# Editing a minibinder against a VCBS repeat-containing protein

The target is a VCBS repeat-containing protein from a Cyclobacteriaceae bacterium.

Target sequence: MKKIFFTYWLLSFGFAFEVNGQDNQWLLQERLPDWAKQILSKHEFENTYLLSEFINPFYLEADFNGDSKMDIAIAIENKSSHKKGFIILHNSTDESFIIGAGKDFGNGGDDFKWMDIWKVQRNLTIHQLVYKANGDIDYSKPVTLKNAAIFIAKSESGSSTIYWDGTTYKWAQTSE

Starting binder: MTAREQKLIDLILELIRIARMKQAVVEHKERNPDPEDAEEDLRTIAYYERELARLEEAIEKVLA

The predicted pose of the binder on its target:
Amino acid sequence: MKKIFFTYWLLSFGFAFEVNGQDNQWLLQERLPDWAKQILSKHEFENTYLLSEFINPFYLEADFNGDSKMDIAIAIENKSSHKKGFIILHNSTDESFIIGAGKDFGNGGDDFKWMDIWKVQRNLTIHQLVYKANGDIDYSKPVTLKNAAIFIAKSESGSSTIYWDGTTYKWAQTSE
Amino acid sequence: MTAREQKLIDLILELIRIARMKQAVVEHKERNPDPEDAEEDLRTIAYYERELARLEEAIEKVLA
């Protein structure tokens, strides 16, 4: 109640400081849960990567590894190459996984700047494309995921699901 | 201006920005009767509400 009135008060008075558009890592970190900030600091994240709002939402939250704790996937970029991707943090195990941002992953290459849609894949039944040796689509098979996963896509183009298989993250192409 | 005052201003400006993003989703939900869109809009509103709560906590820490 009190916090809602504070927000409305600022909006109602037309309070308008210009946001200067500079990337501000400490502000982005304040939008993250404390447990995620702690894991990022332990992994020396800032040596190689920056938090990035190249895609909206800035992060996704779900139980990606099936241990009943909320995990997080956060949009990032590589400091030196400026290649886009994301980092997945597991709440219970202190593990982190880099997708893109200078590392090849699945069919996405090493730069995920093409990705303009991402969301939590909550429907555990997906349809994975199966390819012929020549690269043509052969057929589609149902795959049952164990946990919530990450849907990624380029609008009006292809889509994929990135999911935890119990040991590592895997890529399933779901459309072209 | 002090470093503390600048930090507070930066936090308040971000709070306003996120509140405006949330409000846009609230208005989309009110205009759109599709049940699947409404469920996704509620999740997006909840996402922004968590960000606003974290920013408000950060502001409280600066003021303490």

All structures here are computed, so every effect on binding is a prediction rather than a measurement.

## Step 1

Problem: The binder edits are Glu14 to Arg and Glu56 to Asp. Glu14, in helix 1, contacts target Leu27 and salt-bridges Arg31; Glu56, in helix 2, pairs with target Lys3. Does the variant attach better than the parent, the best design so far?

Solution: No, predicted attachment is far weaker, and no reliable pose emerges. Arg14 may repel target Arg31, though the shorter Asp56 could contribute. The parent stays.

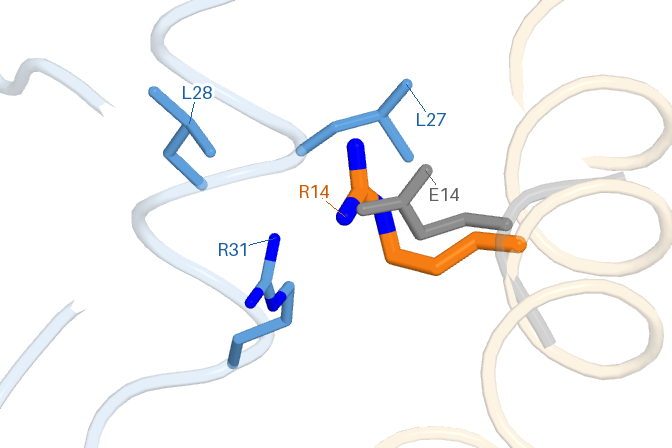
Glu14 to Arg, overlaid on the parent's pose near target Leu27, Leu28 and Arg31 (old side chain gray, new orange, target blue). Dashes in these pictures mark polar contacts in a single prediction; a bond that most other predictions lack is treated as absent in the text.

## Step 2

Problem: Binder helix 2 takes Tyr47 to Phe and Glu51 to Phe. Tyr47 lies against target Pro57 and Tyr59 and hydrogen-bonds to the Phe58 backbone; Glu51 contacts target Tyr59 and salt-bridges Arg31. What would you anticipate?

Solution: A large predicted decline, with placement uncertain. Phenylalanine can make neither polar link, which probably matters. Neither edit is kept.

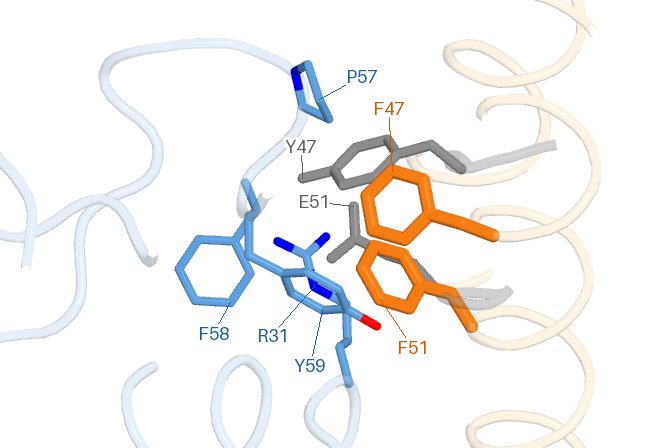
Tyr47 to Phe and Glu51 to Phe, with target Arg31, Pro57, Phe58 and Tyr59.

## Step 3

Problem: The edit is Arg43 to Tyr, in binder helix 2. Arg43 rests against target Arg122, a like charge. Is this a better binder than the parent?

Solution: Yes, it is predicted to be better, and becomes the parent. In a shifted pose, Tyr43 contacts target Val120 and Arg122 and hydrogen-bonds to the Glu61 backbone, while binder Glu39 pairs with Arg122. Relief of charge repulsion is a likely reason.

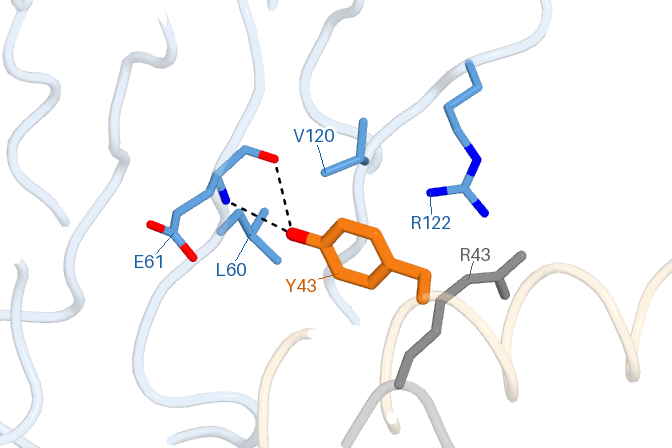
Arg43 to Tyr, with target Leu60, Glu61, Val120 and Arg122.

## Step 4

Problem: Binder Arg17, in helix 1, salt-bridges target Glu53 but also sits near Arg31. Is Arg17 to His affinity-enhancing, affinity-reducing or neutral?

Solution: Affinity-reducing in the model, so the parent stays. His17, shorter and mostly uncharged, makes no lasting target contact. The salt bridge apparently outweighs the nearby repulsion.

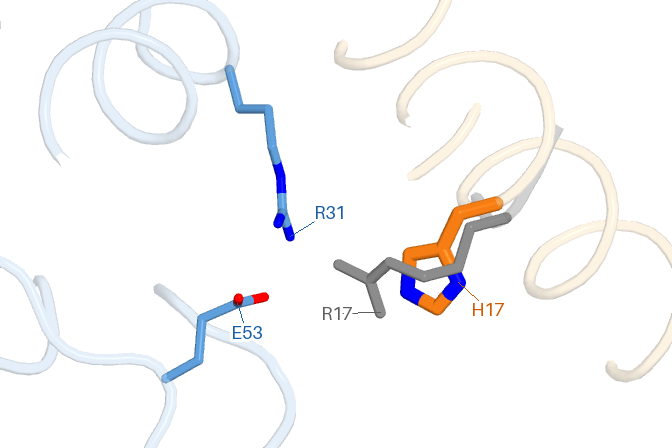
Arg17 to His, with target Arg31 and Glu53.

## Step 5

Problem: The binder takes Leu11 to Glu and Ala58 to Gln. Leu11, in helix 1, nestles against target Trp26 and Glu30; Ala58, in helix 2, also touches Glu30. Does attachment improve?

Solution: No, it is predicted to be much poorer, without a dependable pose. Glu11 would replace a hydrophobic contact with a charge that repels target Glu30, and Gln58 may crowd the site. Both are dropped.

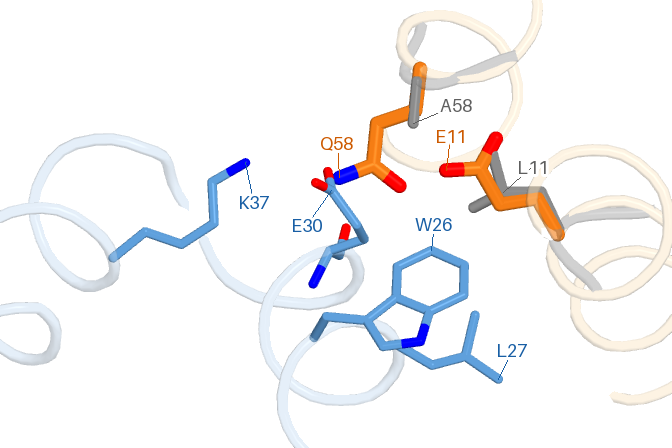
Leu11 to Glu and Ala58 to Gln, overlaid near target Trp26, Leu27, Glu30 and Lys37.

## Step 6

Problem: Binder helix 1 takes Lys7 to Arg and Met21 to Phe. Lys7 leans on target Trp26, and Met21 grazes Asn56. What outcome would you expect?

Solution: A predicted decline; the parent stays. The pose shifts, and Phe21 finds no consistent partner. Arg7 keeps target Trp26 and salt-bridges Glu30, while binder Leu11 reaches Leu27. These contacts do not explain the loss.

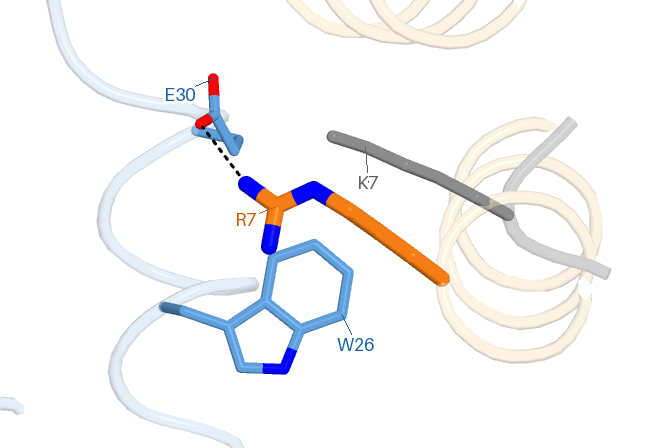
Lys7 to Arg, with target Trp26 and Glu30.

## Step 7

Problem: The edits are Leu11 to Phe and Ile18 to Thr, in binder helix 1. Leu11 contacts target Trp26 and Glu30; Ile18 just brushes Arg31. Does the variant outdo the parent?

Solution: No, it is modelled as a far poorer binder with no trustworthy pose, and is discarded. Phenylalanine may fit badly in leucine's space, or polar threonine may weaken the helix and its packing.

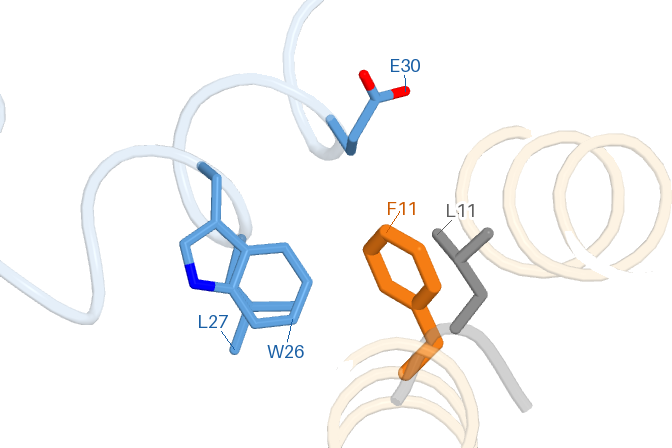
Leu11 to Phe, with target Trp26, Leu27 and Glu30.

## Step 8

Problem: Binder Glu14 contacts target Leu27 and salt-bridges Arg31, close to the like-charged Glu53. How would you categorise the effect of Glu14 to Trp on affinity?

Solution: It is predicted to reduce affinity and is not kept. Trp14 lies against target Arg31 and Glu53 in a shifted pose. Binder Glu39 gains packing on Arg122, but Arg17 loses Glu53 and Leu55 loses Arg31. The large ring seemingly cannot repay the broken salt bridges at positions 14 and 17.

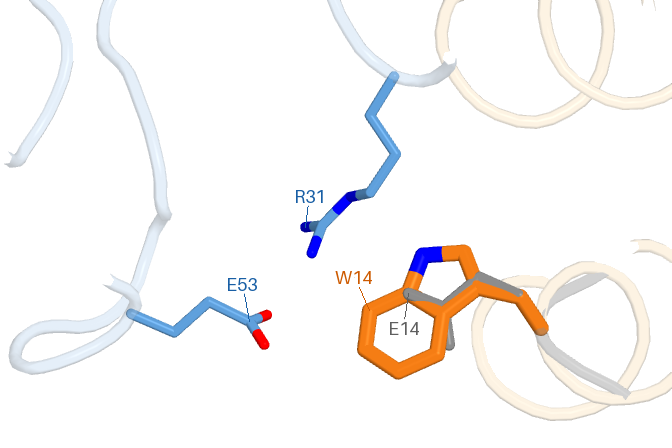
Glu14 to Trp, with the parent overlaid on the new pose, near target Arg31 and Glu53.

## Step 9

Problem: Binder helix 2 takes Glu40 to Val and Arg54 to Lys. Glu40 pairs with target Lys119. Arg54 contacts target Leu32 and Pro33, hydrogen-bonds to Tyr59 and the Arg31 backbone, and salt-bridges Glu61. Does the binder attach better?

Solution: No, predicted attachment falls sharply and the pose is unresolved. Lysine keeps the charge but probably cannot reproduce arginine's branched hydrogen bonding; valine also forfeits a salt bridge. The parent stays.

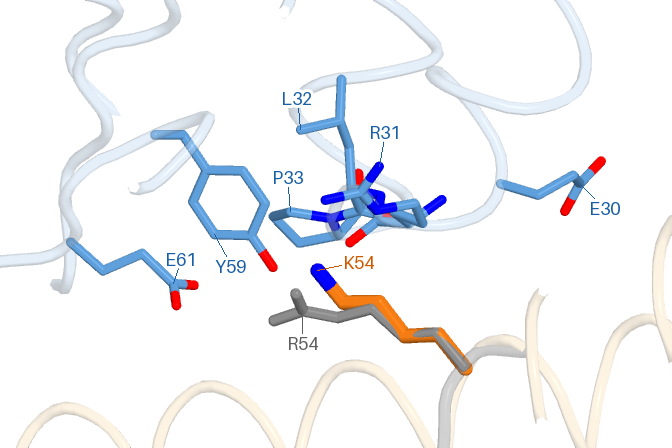
Arg54 to Lys, overlaid near target Arg31, Leu32, Pro33, Tyr59 and Glu61.

## Step 10

Problem: The binder edits are Glu14 to Gln and Arg54 to Tyr. Glu14 pairs with target Arg31, while Arg54 links the Arg31 backbone, Tyr59 and Glu61. What would you anticipate?

Solution: A steep predicted decline; both are dropped. Gln14 still touches target Leu27 and Arg31. Tyr54 contacts target Arg31, Leu32 and Pro33 and hydrogen-bonds to Glu61. Both original salt bridges vanish, however, and in the shifted pose so does binder Glu39's with Arg122. Packing alone appears insufficient.

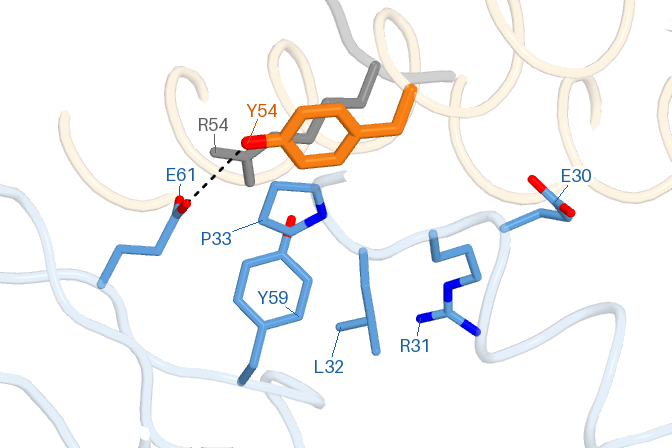
Arg54 to Tyr, with target Arg31, Leu32, Pro33, Tyr59 and Glu61.

## Step 11

Problem: Binder helix 1 takes Gln6 to Tyr and Arg17 to Asn. Gln6 has no regular target partner; Arg17 pairs with target Glu53. Is this the better binder?

Solution: No, it is predicted to be much poorer and adopts a different pose, so the parent stays. Neither new residue holds a target contact. Losing the Glu53 bridge plausibly hurts, as in step 4, although Tyr6 may contribute.

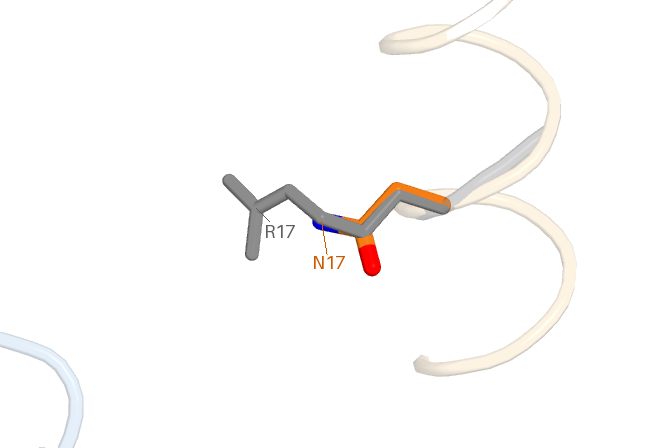
Arg17 to Asn, with the parent overlaid on the new pose and no target residue near enough to draw.

## Step 12

Problem: The edits are Glu51 to Asp and Leu55 to Asp, in binder helix 2. Glu51 contacts target Tyr59 and salt-bridges Arg31, which Leu55 also touches. Do they enhance affinity, reduce it or leave it unchanged?

Solution: Predicted affinity drops greatly, with no convincing pose. Aspartate may be too short at 51, loses leucine's hydrophobic surface at 55, and generally suits helices poorly. Neither edit is kept.

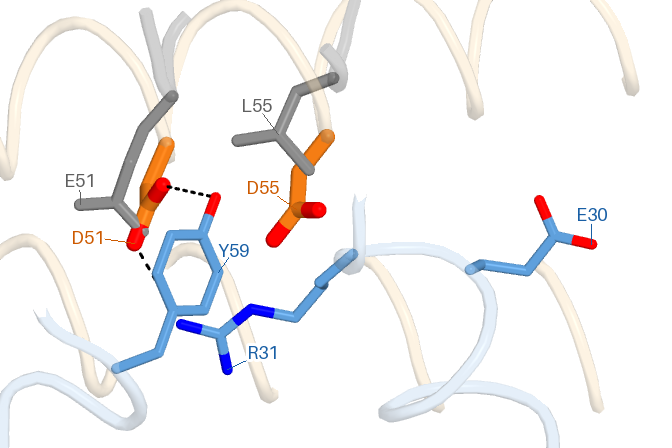
Glu51 to Asp and Leu55 to Asp, with target Glu30, Arg31 and Tyr59.

## Step 13

Problem: The binder takes Ile9 to Leu and Arg54 to Gly. Ile9, in helix 1, makes no persistent target contact; Arg54 engages target Arg31, Leu32, Pro33, Tyr59 and Glu61. Does attachment improve?

Solution: No, computed attachment is far weaker and placement is uncertain. Glycine is the likelier cause, since it removes a well-connected side chain and can loosen a helix. The parent stays.

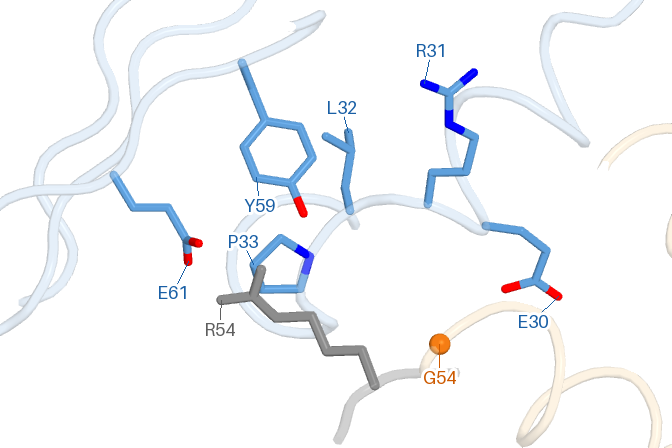
Arg54 to Gly, with target Arg31, Leu32, Pro33, Tyr59 and Glu61.

## Step 14

Problem: Binder helix 1 takes Asp10 to Tyr and Leu11 to Asn. Both original residues contact target Trp26, and Leu11 also meets Glu30. What outcome would you expect?

Solution: A large predicted decline, without a reliable pose. Polar asparagine probably covers the tryptophan poorly, and bulky tyrosine may crowd it. Both are dropped.

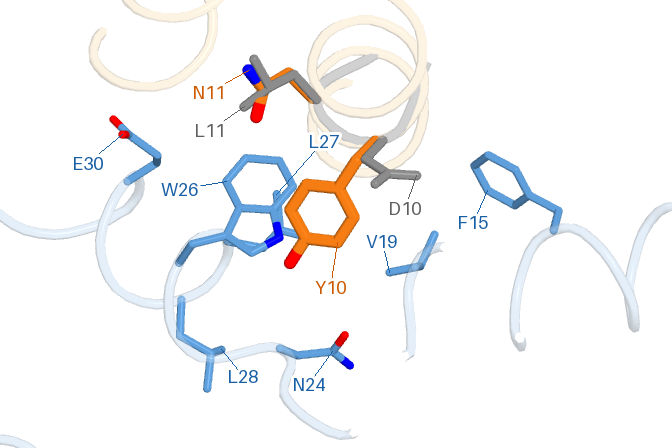
Asp10 to Tyr and Leu11 to Asn, overlaid near target Trp26, Leu27, Leu28 and Glu30.

## Step 15

Problem: The binder edits are Arg17 to Gln and Tyr43 to Trp. Arg17 pairs with target Glu53; Tyr43 contacts target Val120, Arg122 and the Glu61 backbone. Does the variant beat the parent?

Solution: No, it is a far poorer binder in the model, so the parent stays. The pose is different: Gln17 has no stable partner, and Trp43 meets target Pro142 instead. The lost salt bridge, the larger ring or both may be responsible.

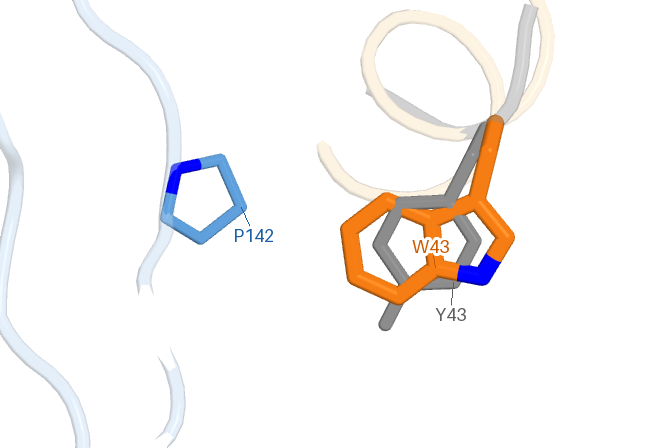
Tyr43 to Trp, with the parent overlaid on the new pose, near target Pro142.

## Step 16

Problem: Binder Tyr43 lies against target Val120 and Arg122 and hydrogen-bonds to the Glu61 backbone. How would you categorise Tyr43 to Leu?

Solution: It is predicted to be about affinity-neutral, and the parent stays. Leu43 retains only target Arg122. As the pose shifts, binder Asp10 gains Leu27 and Glu39 loses its Arg122 bridge. Tyrosine's hydrogen bond seems dispensable; a moderately sized, uncharged side chain may suffice.

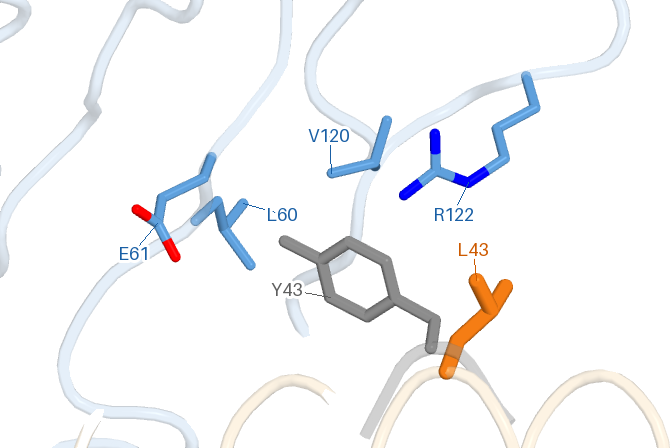
Tyr43 to Leu, with target Leu60, Glu61, Val120 and Arg122.

## Step 17

Problem: Binder helix 1 takes Lys7 to Arg and Ala24 to Gln. Lys7 touches target Trp26; Ala24 has no lasting target contact. Does the binder attach better?

Solution: Yes, predicted attachment improves, and both edits enter the parent. Arg7 stays on target Trp26 and binder Leu11 gains Leu27, while Gln24 finds no steady partner. Arg7 and that Leu11 contact also appear in step 6, so the contacts leave the gain unexplained, and neither edit can be credited alone.

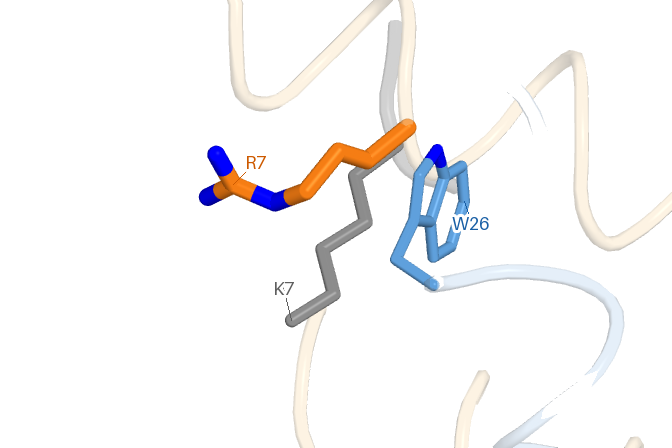
Lys7 to Arg, with target Trp26.

## Step 18

Problem: The binder edits are Ile18 to Val and Tyr43 to Phe. Ile18 skims target Arg31; Tyr43 contacts target Val120, Arg122 and the Glu61 backbone. What would you anticipate?

Solution: A predicted improvement, and both edits are kept. Val18 settles against target Arg31, and Phe43 against Arg122. The pose shifts: binder Asp10 gains target Leu27, Thr44 gains Pro57 and Tyr47 gains Leu60, while Leu11 loses Glu30 and Tyr47 loses its hydrogen bond to Phe58. Better overall packing may explain the gain, but the two edits cannot be separated.

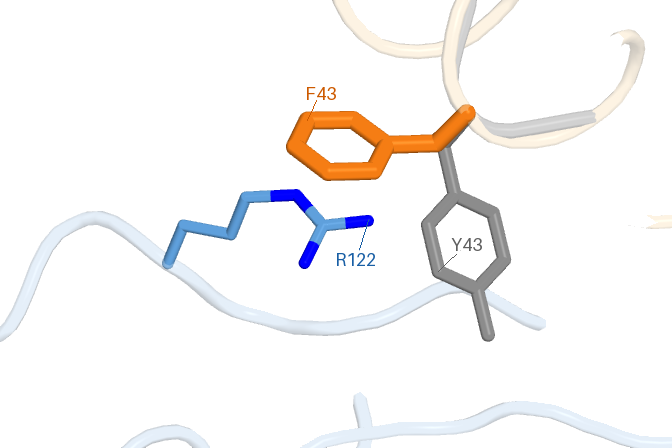
Tyr43 to Phe, with the parent overlaid on the new pose, near target Arg122.

## What this target wants

The best design comes from step 18 and carries Lys7 to Arg, Ile18 to Val, Ala24 to Gln and Arg43 to Phe. Its interface is confidently modelled, and it is predicted to bind far better than the start.

Final binder: MTAREQRLIDLILELIRVARMKQQVVEHKERNPDPEDAEEDLFTIAYYERELARLEEAIEKVLA

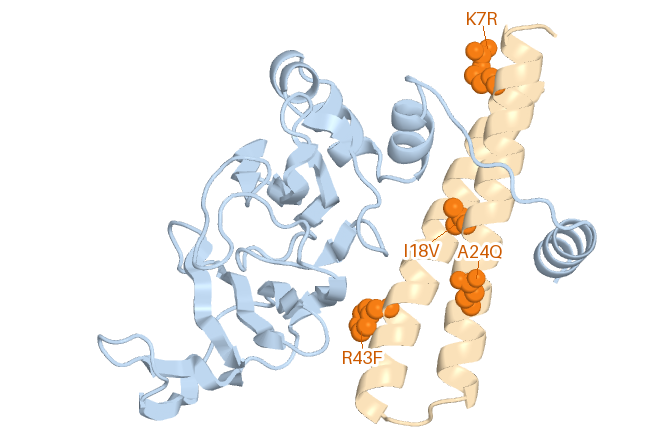
The final complex, with the target pale blue, the binder pale orange and the changed side chains as orange spheres.

On binder helix 1, the predictions favor Arg7, Asp10 and Leu11 covering target Trp26, with the last two also reaching Leu27. Target Arg31 is a hub: binder Glu14 and Glu51 salt-bridge it, while Val18 and Leu55 flank it with hydrophobic side chains. Binder Arg17 supplies a long, positive partner for target Glu53.

On helix 2, they favor Arg54, which contacts target Leu32 and Pro33 and hydrogen-bonds to Tyr59 and the Arg31 backbone. Binder Tyr47 spreads across target Pro57 and Tyr59 through Glu61, while Arg50 pairs with Glu61 and Glu40 with Arg122. Position 43, beside target Arg122, suits an uncharged residue such as Phe, Tyr or Leu.

The predictions argue against a positive charge at binder position 43, against giving up the charge at 14 or 17, and against replacing Leu11, Glu51 or Arg54. Those last three change only in paired edits, so their individual importance remains an inference.